Reading a minibinder's interface with an Lcl C-terminal domain protein

The target is an Lcl C-terminal domain-containing protein from Gammaproteobacteria: MKKWLLSSALLLVSTGVIAQTCSLDISRSAPNSRFVVEDSGIVKDLKTGLIWMRCPVGKTWDTAQSSCTGDSAEFLWQPALQRANDIANSPLDSLYQFAGVTNWRIPNIKELQSLIEKGCHSPALNSKVFPNFLDSGGNTTEVLWSSTAAGSGDAALVFNAKFGEVYTQEPNRAGANYAIMMVSDSK

The starting binder has 65 residues: DDRRLYIIPFFDADSGIYVYRVYDEDNDFYSLTVPVEDALSDDELLDILDEKEDIIDILLDDDDL

The binder sets three strands and a helix against the target. Its strands meet the target's Lys118 to His121 loop and Lys162 to Glu165 stretch, while its helix and tail lie by the target's Ile109, Lys110, Gln113, Leu157 and Val166. Every structure and binding effect here is computed, not measured. Each round changes the parent, meaning the best design so far.

In round 1, L60F is predicted to improve binding greatly. In the binder's helix, Leu60 only grazes target Lys110, and Phe60 has no lasting target contact, so the gain is probably indirect. Elsewhere, binder Tyr6 gains a hydrogen bond and Asp28 a salt bridge to target Lys118, and binder Tyr30 settles against Lys110. This variant becomes the parent.

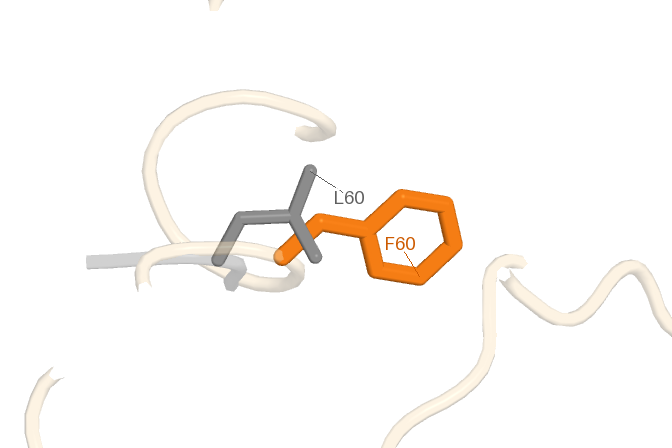
L60F, with no target residue near enough to draw; close-ups show the old side chain in gray, the new in orange and target residues in blue. The close-ups each come from a single predicted structure, whose polar contacts are dashed; a bond that most other predictions lack is treated as absent in the text.

Round 2 tries S31T, a probable impairment. Ser31, on the binder's third strand, hydrogen-bonds to target Gln113. Thr31 instead bonds to the backbone of target Gly164 and touches Glu165. The added methyl group may make this strand harder to seat.

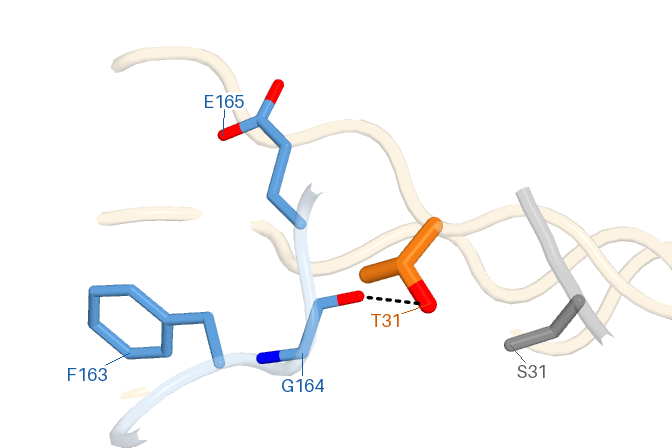
S31T beside target Phe163, Gly164 and Glu165, with the old binder overlaid on the new pose.

Engineered into the parent in round 3, F10L+R21L+L59H sharply loosens predicted binding. No reliable bound arrangement emerges. In the parent, Phe10 rests on target Gly119, Cys120 and His121, Leu59 on Ile109, Gln113 and Val166, and Arg21 hydrogen-bonds to the backbones of Glu117, Lys118, Cys120 and Phe163. A leucine side chain cannot make those bonds, but the three effects cannot be separated.

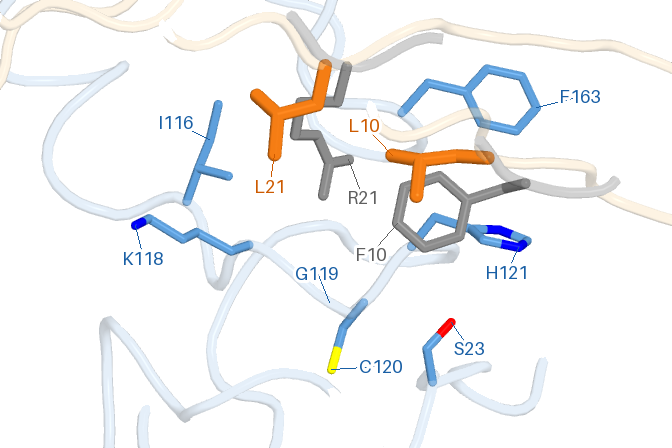
R21L and F10L overlaid on the parent's pose, near target Ile116, Lys118, Cys120, His121 and Phe163.

Relative to the parent, round 4's F10D probably binds much worse. The ring of Phe10, on the binder's first strand, covers target Gly119 to His121, whereas Asp10 merely brushes His121. A short, charged side chain seems a poor cover for this patch.

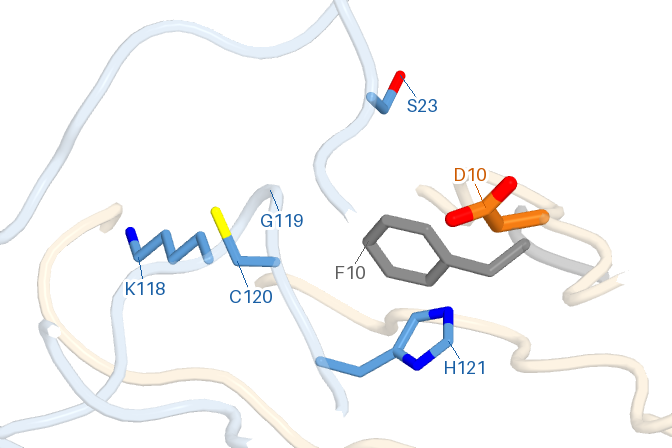
F10D beside target Gly119, Cys120 and His121.

In round 5, Y6D+K52R+D63I leaves the binder's modelled hold looser. On the first strand, Asp6 trades Tyr6's hydrogen bond with target Lys118 for one with Ser7. In the helix, Arg52 skims target Glu165, where Lys52 had no steady partner. In the tail, Ile63 lacks Asp63's backbone hydrogen bond to target Lys110. Any of these could contribute.

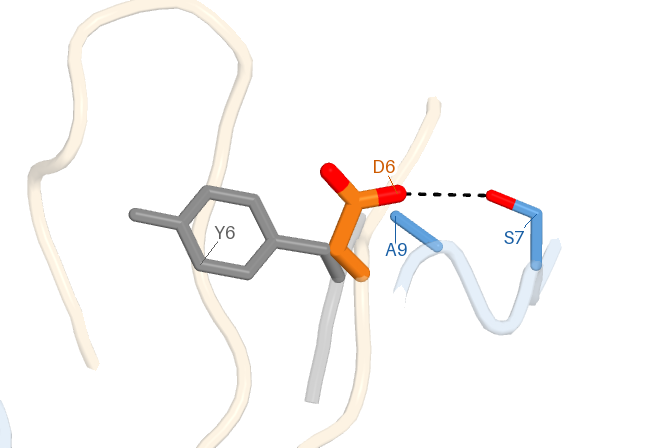
Y6D near target Ser7 and Ala9, with the old binder overlaid on the new pose.

Round 6 brings I58V, which reduces predicted binding. Ile58 in the binder's helix leans on target Leu157. Valine, one carbon smaller, makes only glancing contact with Leu157, Ile109 and Lys110, suggesting that this hydrophobic contact needs the extra reach.

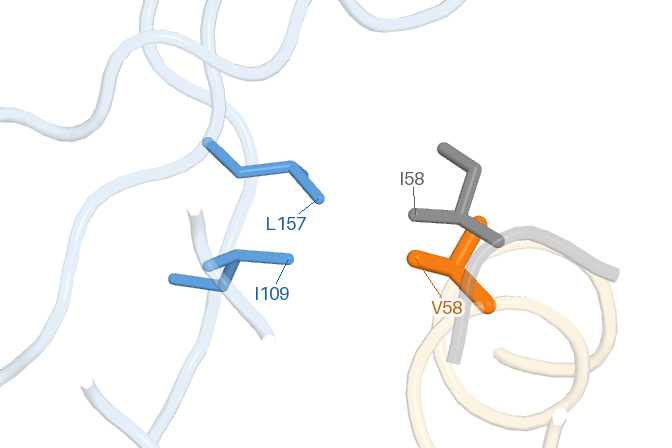
I58V beside target Ile109 and Leu157.

If D28N is introduced, as in round 7, the computed verdict is impairment. Asp28, on the binder's third strand, forms a salt bridge with target Lys118, while neutral Asn28 finds no regular partner. The lost charge pairing is a plausible cause, though the bridge from binder Asp12 to target Lys162 also disappears.

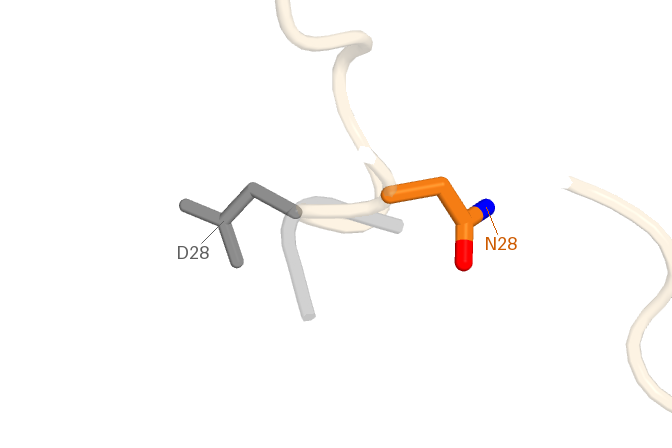
D28N, with the old binder overlaid on the new pose and no target residue near enough to draw.

Round 8 tests F10Y+D28S+S31N, probably a large impairment. The binder shifts position. Of Phe10's target partners, Tyr10 keeps only His121. Ser28 cannot retain the salt bridge to target Lys118, and Asn31 leaves target Gln113 for Gly164 and the Phe163 backbone. With so much moving, no single change can be blamed.

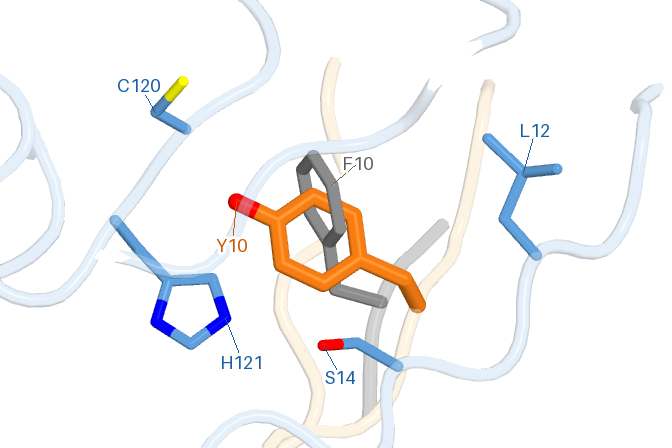
F10Y near target Leu12, Ser14, Cys120 and His121, with the old binder overlaid on the new pose.

Placed in the parent in round 9, L59M markedly loosens modelled binding. Leu59 in the binder's helix touches target Ile109, Gln113 and Val166 together, but Met59 misses Ile109. Both side chains are hydrophobic and similar in size, so leucine's branched shape probably matters.

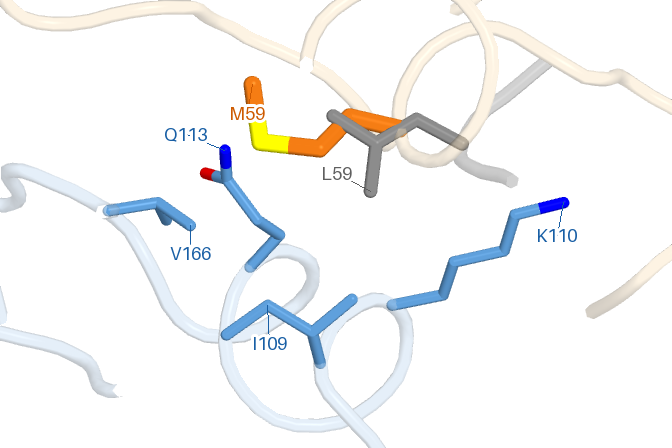
L59M among target Ile109, Lys110, Gln113 and Val166.

Compared with the parent, round 10's T33N likely binds much worse. Thr33, on the binder's third strand, lies along target Phe163, Gly164 and Glu165 and hydrogen-bonds to the Gly164 backbone. Asn33 keeps only the Phe163 contact. Threonine suits strands and offers both a methyl and a hydroxyl, a combination this spot appears to favor.

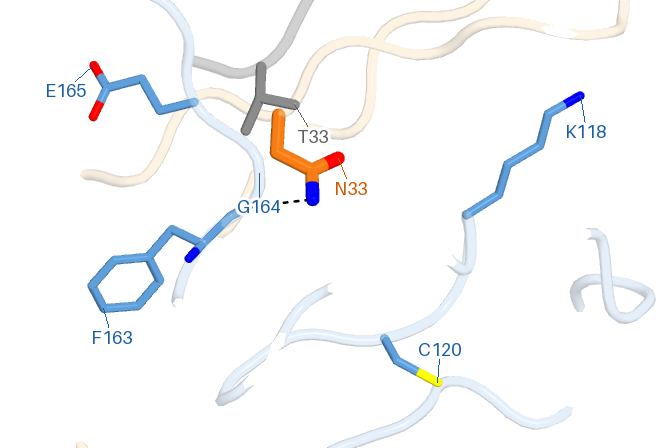
T33N beside target Phe163, Gly164 and Glu165.

In round 11, F29L+Y30F+L59A leaves the predicted grip far looser. On the third strand, Phe29 contacts target Lys47, Thr48 and Ser114, and Tyr30 contacts Lys110 and Gln113. Leu29 hardly reaches Gln113, and Phe30 holds nothing steadily. Ala59 gives up leucine's close fit to the target. Each change trims a side chain, and the losses may add up.

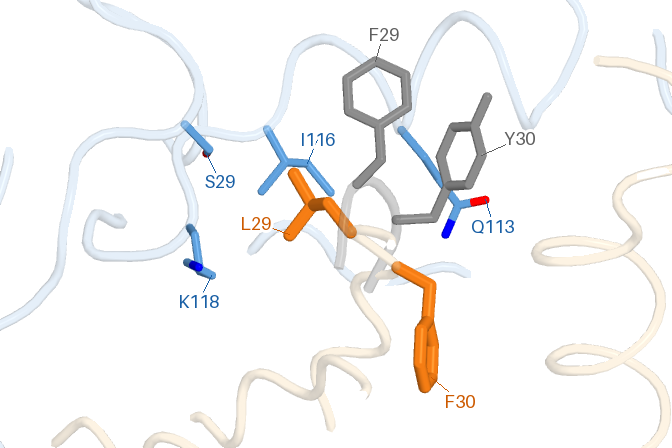
F29L and Y30F near target Ser29, Gln113, Ile116 and Lys118, with the old binder overlaid on the new pose.

Round 12 applies I8F+S31R+L59T, which greatly reduces computed binding. The complex cannot be placed with confidence. The changes enlarge binder Ile8, which rests on target Ile26 and Lys118, put a long, charged residue at small Ser31, and make position 59 shorter and more polar. Crowding and lost packing are both possible.

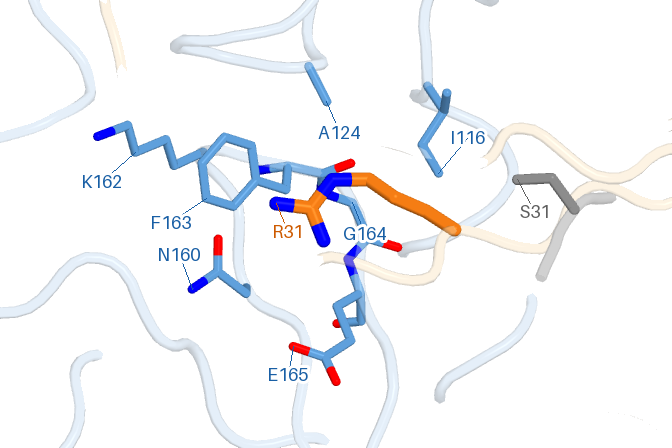
S31R overlaid on the parent's pose, near target Ile116 and Lys162 to Glu165.

With F10L+D14E+D61S in round 13, the predicted verdict is improvement. The binder shifts. Leu10 keeps target Gly119 and His121 but not Cys120. In the binder's loops, Glu14 just reaches target Lys162, where Asp14 had no stable contact, and Ser61 makes a backbone hydrogen bond to Lys110, which Asp61 only grazed. Binder Phe11 and Asn27 gain hydrogen bonds to target His121 and Lys118 respectively, while Tyr6 and Asp28 let go of Lys118. No one change can take the credit, but leucine is evidently tolerated at position 10, which points to R21L or L59H in round 3. All three changes pass into the new parent.

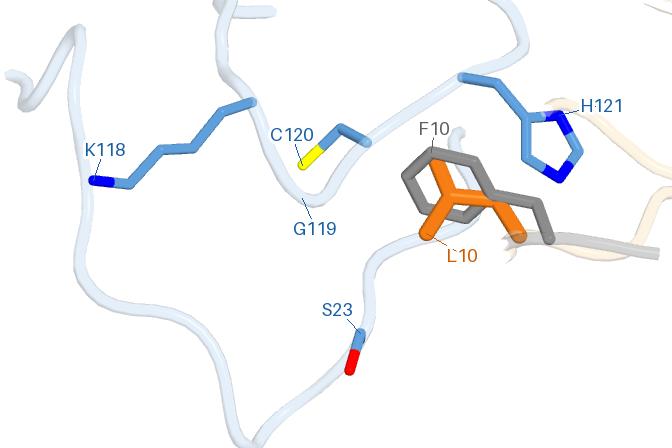
F10L beside target Gly119, Cys120 and His121.

Round 14 tries L59V, a likely impairment. Of binder Leu59's three target partners, Val59 keeps only Gln113. Valine is branched but apparently too short to reach Ile109 and Val166, and it also suits helices less well.

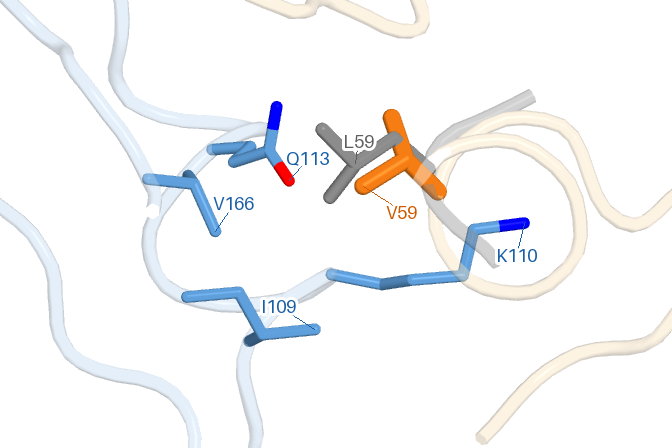
L59V among target Ile109, Lys110, Gln113 and Val166.

Built into the parent in round 15, S15E is expected to loosen binding greatly. Ser15, in a binder loop, lightly touches target Phe163. Glu15 forms a salt bridge with target Lys162, but binder Asp12 loses its own bridge to that lysine, and Thr33 loses a backbone hydrogen bond to target Glu165. The new acid may simply compete for an occupied partner.

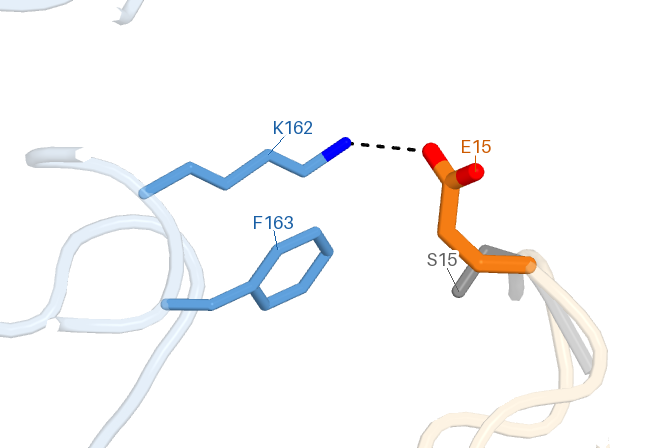
S15E near target Lys162 and Phe163, with the old binder overlaid on the new pose.

The best design is that of round 13, carrying L60F+F10L+D14E+D61S. It has a confidently modelled interface and is predicted to bind far better than the start: DDRRLYIIPLFDAESGIYVYRVYDEDNDFYSLTVPVEDALSDDELLDILDEKEDIIDILFSDDDL

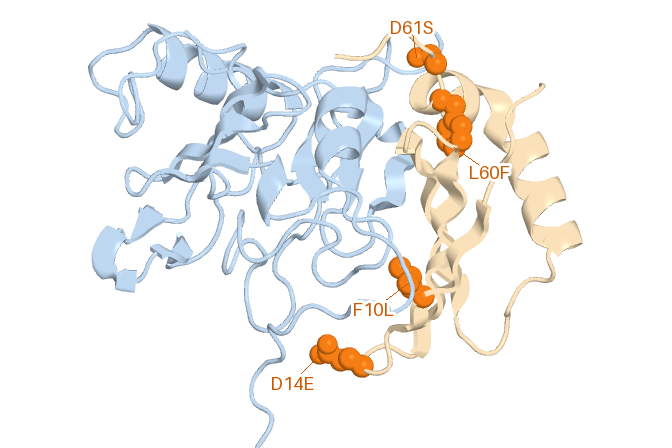
The final complex, with the target pale blue, the binder pale orange and the changed side chains as orange spheres.

The predictions favor a binder that covers two regions of this target. On the strands, they favor hydrophobic residues at binder position 8 by target Ile26, at 10 by Gly119 and His121, and at 17 and 19 by Phe163. Binder Arg21 bonds to the target backbone, Asp12 pairs with Lys162, and small Ser31 and Thr33 fit along Gly164 and Glu165, though positions 12, 17 and 19 are untested. Target Lys118 accepts varying polar partners. On the helix, the predictions favor Ile58 against target Leu157, Leu59 against Ile109, Gln113 and Val166, and Phe60 despite its lack of direct contact. They disfavor shortening or reshaping positions 58 and 59, enlarging 31, putting aspartate at 10 or asparagine at 28 or 33, and adding glutamate at 15.